Target, a bacterial KTSC domain-containing protein (possibly a single domain of it): MTIEWINVRSSAIRKIGYDSSSSRMYIDFEDSDPYYTYCGVPQDVFSAFVTAQSVGSHYHQYIKDRYDC

Starting binder, a 126-residue nanobody: QVQLQESGGGLVQAGGSLRLSCAASGNLSNIRYMGWYRQAPGKERELVASIKRDGSAVYADSVKGRFTISRDNAKNTVYLQMNSLKPEDTAVYYCAAIEFKVVSSRERIYNLYFYWGQGTQVTVSS

The site combines the target's E4–N7 strand with a helical face bearing D44, S47, A48, V50 and T51. The binder's CDR3 pairs with the strand backbone to backbone, while CDR1, CDR2 and framework residues meet the helix. Numbering is sequential along each chain, with no antibody scheme. All structures and binding effects here are computed predictions, not experimental findings. Each trial mutates the binder's best design so far, the incumbent, and is compared with it.

Trial 1 is K52D in CDR2, where the lysine only grazes target Q43. Should it be adopted, the target is predicted to be held about equally tightly, so the starting design stays. D52 finds no steady partner. Reversing the charge probably matters little this far toward the rim.

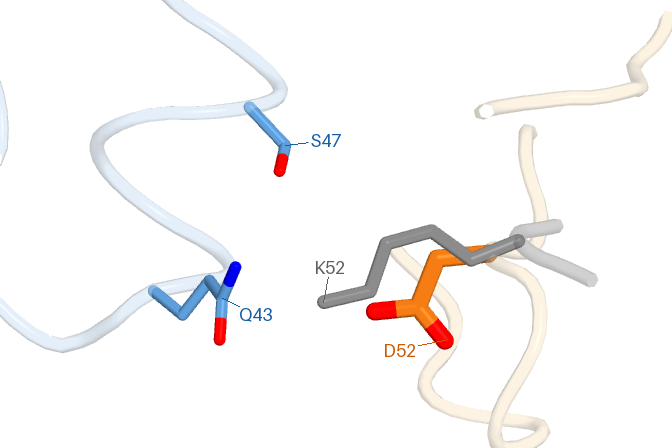
K52D near target Q43 and S47, with the old side chain gray, the new one orange and target residues blue. Throughout, dashed lines are the polar contacts of just the one model drawn; the text follows the consensus of the predictions, so the two can differ.

Trial 2 is Y110I in CDR3. The tyrosine hydrogen-bonds to target E4, packs on E4 and I6, and pairs its backbone with target W5 and N7. The predicted change in binding is a large decrease. I110 keeps the packing and backbone bonds but cannot hydrogen-bond to E4, and binder R108 and I109 each lose a contact with the strand. The ring and its hydroxyl may both help to seat this stretch of CDR3.

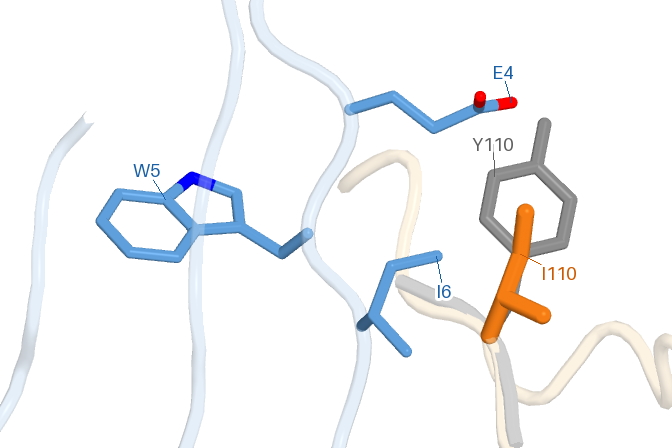
Y110I with target E4, W5 and I6.

Trial 3 is R32Y/I98V. R32 in CDR1 forms a salt bridge with target E4, and I98 in CDR3 packs on target T51. Once both mutations are made, the binder is expected to grip more loosely than the incumbent. Neither new residue has a steady contact, and although binder R108 takes up a salt bridge with E4, it evidently does not compensate. The lost charge or the shorter side chain could be responsible.

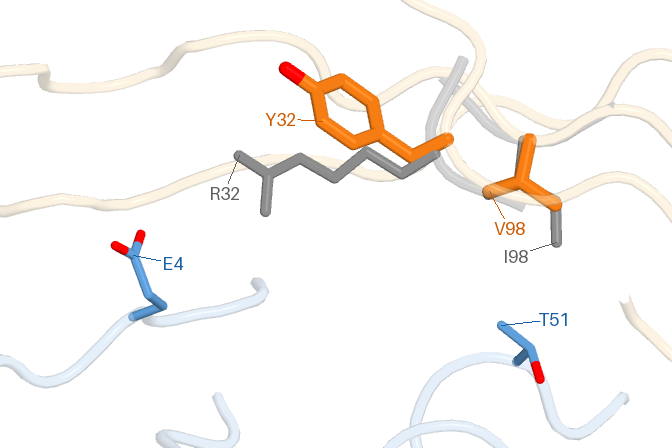
R32Y/I98V with target E4 and T51.

Trial 4 is N111D/L112V in CDR3. N111 hydrogen-bonds to target N7, and L112 packs on target I6 and V50. With this pair adopted, the target is predicted to be held more tightly, and the design becomes the incumbent. D111 keeps the bond to N7, while V112 packs on I6 and target V8 and adds a backbone hydrogen bond with N7. On the helix, binder Y33 gains V50 and binder S50 now packs on and hydrogen-bonds to target T51, though binder L47, I98 and I109 lose contacts. Longer strand pairing is a plausible cause, but neither mutation can be credited alone.

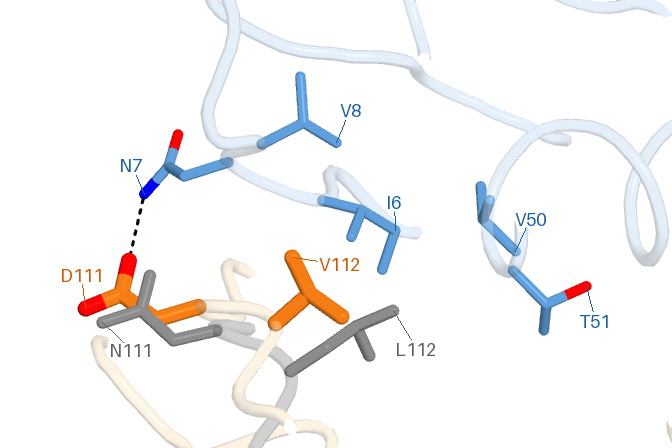
N111D/L112V with target I6, N7, V8, V50 and T51.

Trial 5 is E107T, at a CDR3 residue that merely brushes target I3 and W5. The modelled effect on binding is a decrease. T107 still brushes W5, and the distant hydrogen bond from binder S50 to target T51 disappears. The local contacts do not explain the result.

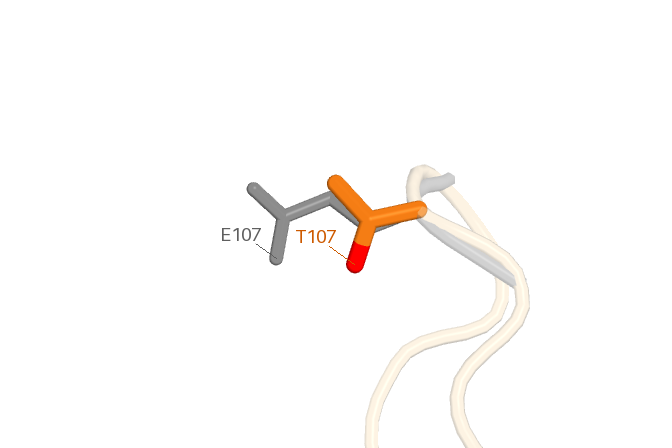
E107T, with no target residue close enough to be drawn.

Trial 6 is V58L in CDR2, where the valine packs on target D44 and A48. Once it is made, the binder is predicted to have a looser grip than the incumbent. L58 also reaches target S47, and binder I98 regains target T51, but binder Y33 loses target V50 and binder S50 loses T51. The extra bulk probably shifts the binder on the helix, disturbing the neighbouring fit.

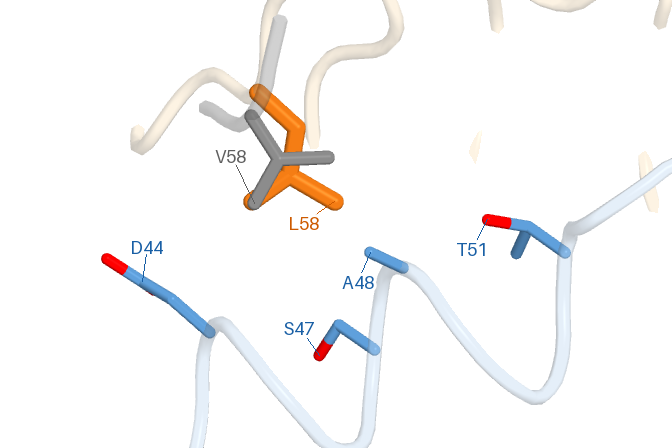
V58L with target D44, S47, A48 and T51.

Trial 7 is V58I/I109E. V58 rests on target D44 and A48, while I109 in CDR3 now has only glancing contact with target W5 and N7. Should the pair be adopted, the target is expected to be held more weakly. E109 packs on both strand residues and hydrogen-bonds to N7, and I58 adds target S47. The helix contacts of binder Y33 and S50 suffer just as with leucine, which suggests crowding at 58, though the effect of E109 is not separated.

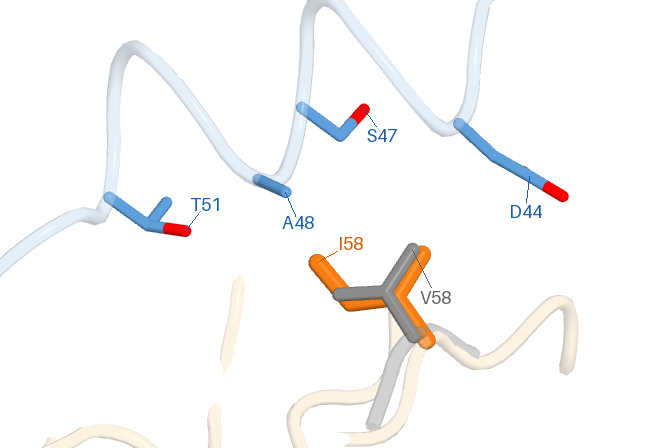
V58I with target D44, S47, A48 and T51.

Trial 8 is S50H/Y110N. Binder S50 in CDR2 packs on and hydrogen-bonds to target T51, and Y110 bonds to target E4 while covering E4 and I6. Predicted binding decreases. H50 keeps both contacts with T51. N110 keeps the E4 hydrogen bond and its backbone pairing but loses the packing, and among other shifts binder V112 loses its backbone bond with target N7. A polar group without the ring may be insufficient at 110, although the bulkier histidine could also contribute.

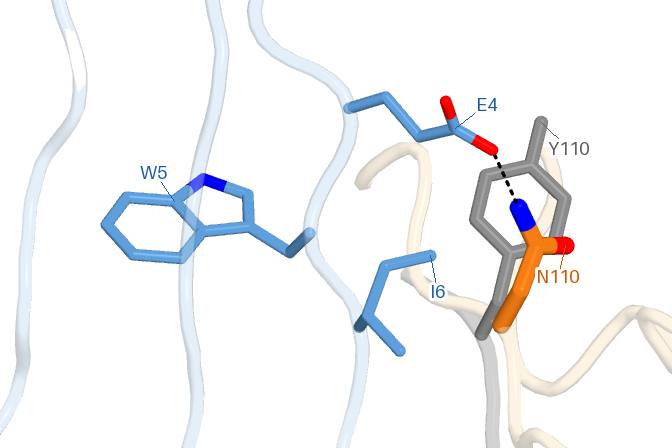
Y110N with target E4, W5 and I6.

Trial 9 is F100Y in CDR3, where the phenylalanine packs on target I6. With this mutation made, the binder is predicted to grip far more loosely than the incumbent. Y100 still packs on I6, but binder Y33 loses target V50 and binder S50 loses target T51. The only addition is a hydroxyl, which is probably hard to accommodate beside the nonpolar I6 and V50.

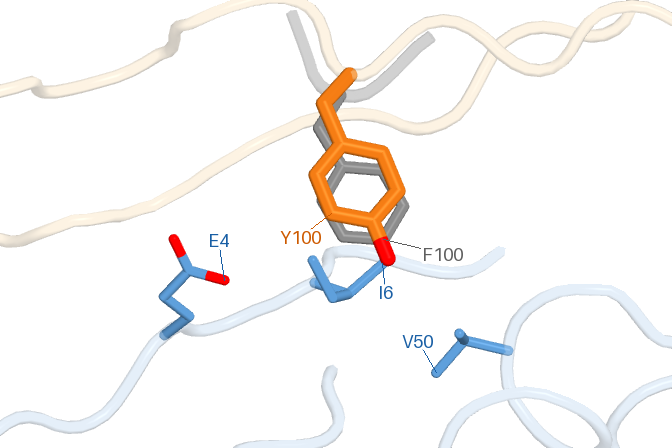
F100Y with target E4, I6 and V50.

Trial 10 is V112R. The valine packs on target I6 and V8 and shares a backbone hydrogen bond with target N7. Should it be adopted, the target is predicted to be held more tightly, so the incumbent now carries D111 and R112. The arginine gives up I6, keeps V8 and the N7 bond, and hydrogen-bonds to the backbone of target V50 and A52. Binder Y37 gains packing on target T51, and binder F100 on V50. Carbonyls at the end of a helix are good acceptors for a guanidinium group, so R112 likely ties the strand and helix patches together.

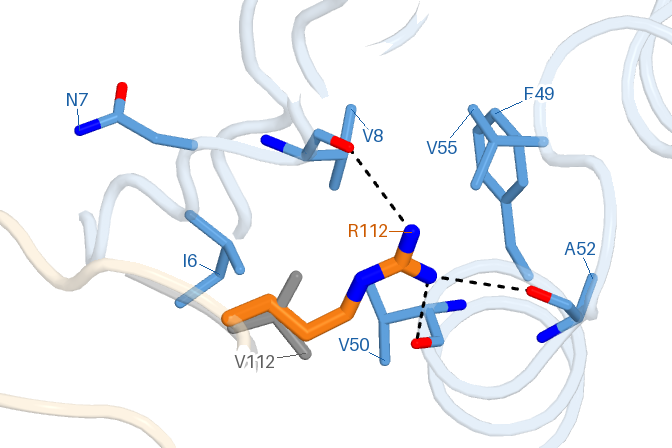
V112R with target I6, N7, V8, F49, V50, A52 and V55.

Trial 11 is Y33R/V58I. Y33 in CDR1 hydrogen-bonds to target S47 and packs on S47, V50 and T51, while V58 sits on target D44 and A48. The computed change in binding is a large decrease. R33 hardly meets S47 and T51, I58 again extends to S47, and binder S50 loses T51. A flexible, charged chain is probably a poor substitute for a ring lying on the helix, but I58 may share the cost.

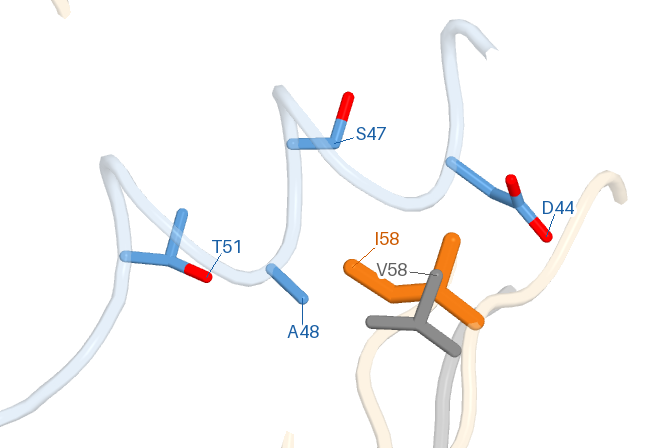
V58I with target D44, S47, A48 and T51.

Trial 12 is Y110L, replacing the tyrosine that bonds to target E4 and packs on E4 and I6. Once it is made, the binder is expected to grip more loosely than the incumbent. L110 retains the packing and backbone pairing, and only the E4 hydrogen bond goes. Taken with isoleucine and asparagine, this suggests that the position needs both a broad surface and a hydrogen-bond donor.

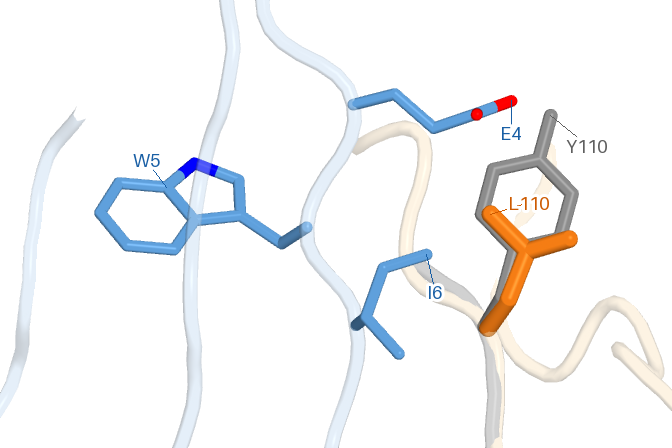
Y110L with target E4, W5 and I6.

Trial 13 is Y113S, at a CDR3 residue with no steady target contact. If it is adopted, the target is predicted to be held about as tightly, and the incumbent stays. S113 makes no steady contact either, so this side chain seems to lie outside the working interface.

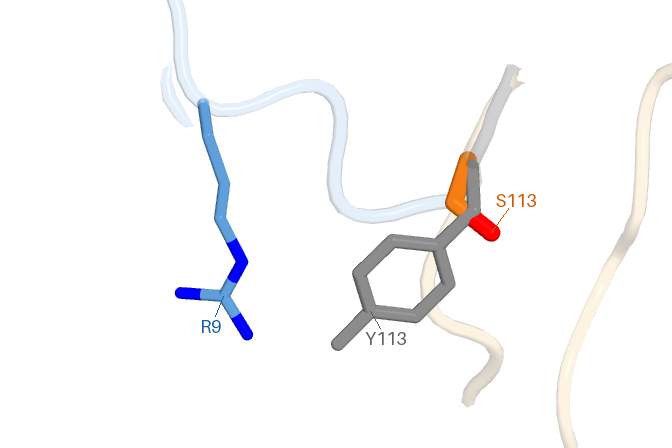
Y113S near target R9.

Trial 14 is S50P/R108K. Binder S50 bonds to and packs on target T51. R108 in CDR3 packs on target T2, I3 and E4 and pairs its backbone with target W5. Predicted binding is essentially unchanged, and the pair is not kept. P50 packs on T51 without the hydrogen bond, K108 loses only I3, and binder V58 leaves target A48. The serine's bond thus appears dispensable, and its loss is unlikely to explain earlier declines by itself.

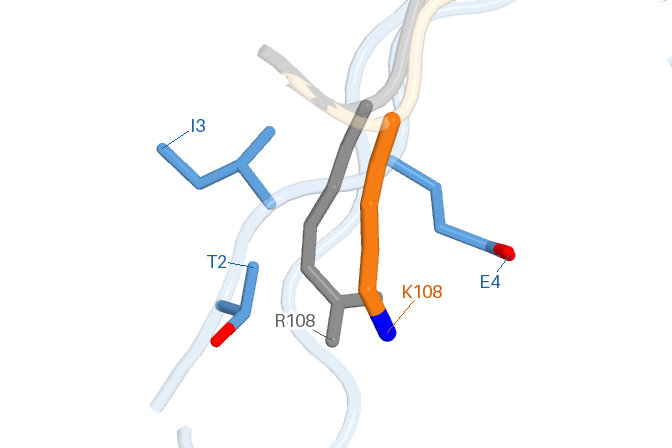
R108K with target T2, I3 and E4.

Trial 15 is R32L/E107D. R32 forms the salt bridge with target E4, and E107 grazes target I3 and W5. After these mutations, the modelled grip is looser than the incumbent's. L32 has no steady contact and D107 remains marginal. Binder Y113 picks up target R9, but binder Y110 loses its hydrogen bond to E4. Stripping E4 of both polar partners is a likely cause, though D107 is not tested alone.

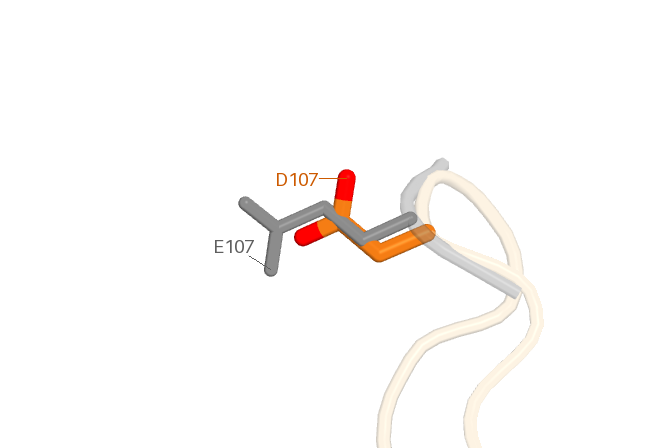
E107D, with no target residue close enough to be drawn.

Trial 16 is E107R, at the glutamate that skims target I3 and W5. Should it be adopted, the target is expected to be held about equally tightly, so E107 stays. R107 skims the same residues. Charge seems unimportant here. Since the shorter threonine and aspartate both appear in designs predicted to be weaker, length may matter, but the contacts do not show why.

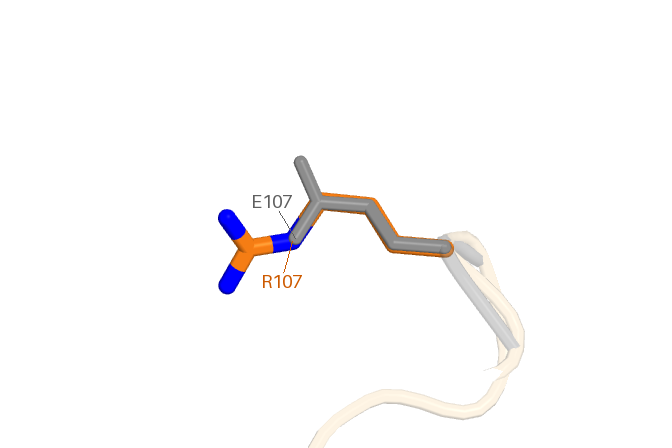
E107R, with no target residue close enough to be drawn.

Trial 17 is R108K alone, where the arginine lies along target T2, I3 and E4 and pairs with the backbone of target W5. The prediction shows no appreciable change in binding, and the incumbent stands. K108 loses I3 and keeps the rest. Either long, basic side chain appears to serve, and the result implies that S50P was also close to neutral.

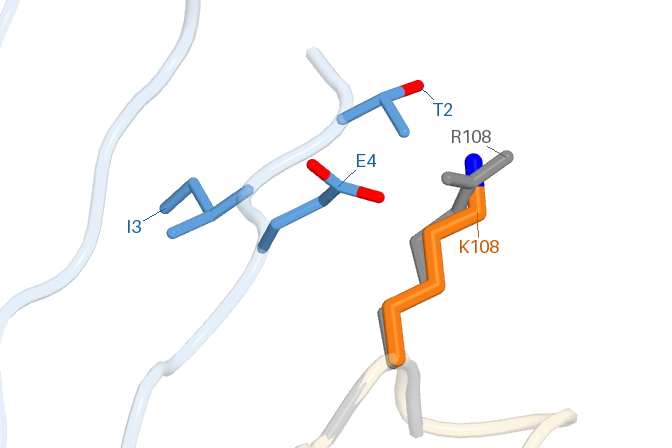
R108K with target T2, I3 and E4.

Trial 18 is Y33S/Y113F. Y33 covers target S47, V50 and T51 and bonds to S47, while Y113 has no steady partner. Once both are made, the binder is predicted to grip far more loosely than the incumbent. S33 only brushes T51, and F113 makes no steady contact. Binder S50 loses T51, and binder Y110 loses its bond to target E4. Because 113 tolerated serine, losing the ring at 33 is the likelier cause.

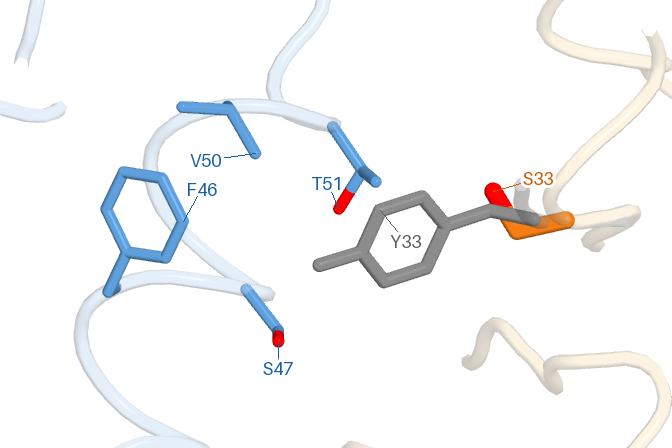
Y33S with target F46, S47, V50 and T51.

Trial 19 is V103I/R108K, both in CDR3. V103 grazes target N7, and R108 packs on target T2, I3 and E4 beside its backbone bond with target W5. With the pair adopted, the target is predicted to be held about as tightly, and the incumbent is retained. I103 has no steady contact, and K108 keeps only E4 and the W5 bond. Packing on T2 and I3 therefore seems to add little.

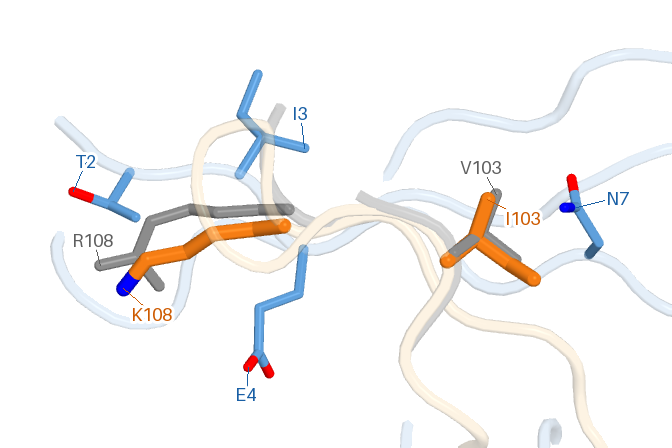
V103I/R108K with target T2, I3, E4 and N7.

The best design overall comes from trial 10. It differs from the start by N111D/L112R and is predicted, with a confidently modelled interface, to bind far more tightly.

Final binder: QVQLQESGGGLVQAGGSLRLSCAASGNLSNIRYMGWYRQAPGKERELVASIKRDGSAVYADSVKGRFTISRDNAKNTVYLQMNSLKPEDTAVYYCAAIEFKVVSSRERIYDRYFYWGQGTQVTVSS

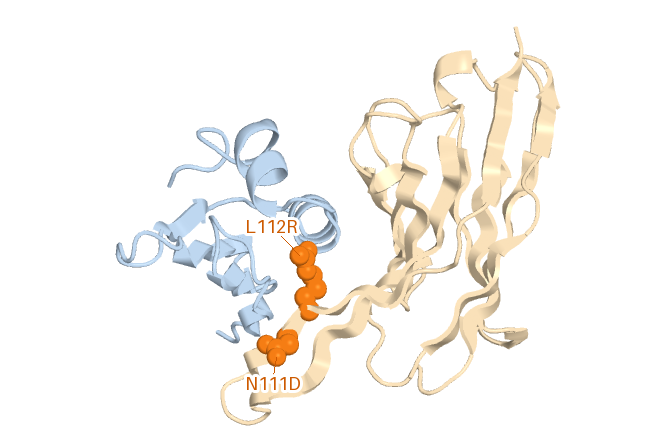
The whole final complex, with the target pale blue, the binder pale orange and the side chains that differ from the start as orange spheres.

The predictions favor a binder that pairs with the target's strand and lies close against its helix. On the strand, they favor backbone bonds from binder 108, 110 and 112 to target W5 and N7, with tyrosine at 110 to cover target I6 and bond to target E4. Arginine at 32 is worth keeping for its salt bridge with E4, though it was only replaced alongside other mutations. Aspartate at 111 bonds to N7, but its own contribution is unresolved. Between strand and helix, they favor phenylalanine at 100 against target I6 and V50, and arginine at 112 reaching the backbone of target V50 and A52. On the helix, they favor tyrosine at 33 over target S47, V50 and T51, and a compact valine at 58 against target D44 and A48.

Binder positions 52, 103 and 113 tolerate the changes tried, as do 50 with proline, 107 with arginine and 108 with lysine. The predictions argue against a hydroxyl on the ring at 100, extra bulk at 58, threonine at 107, and giving up the tyrosine at 33 or 110.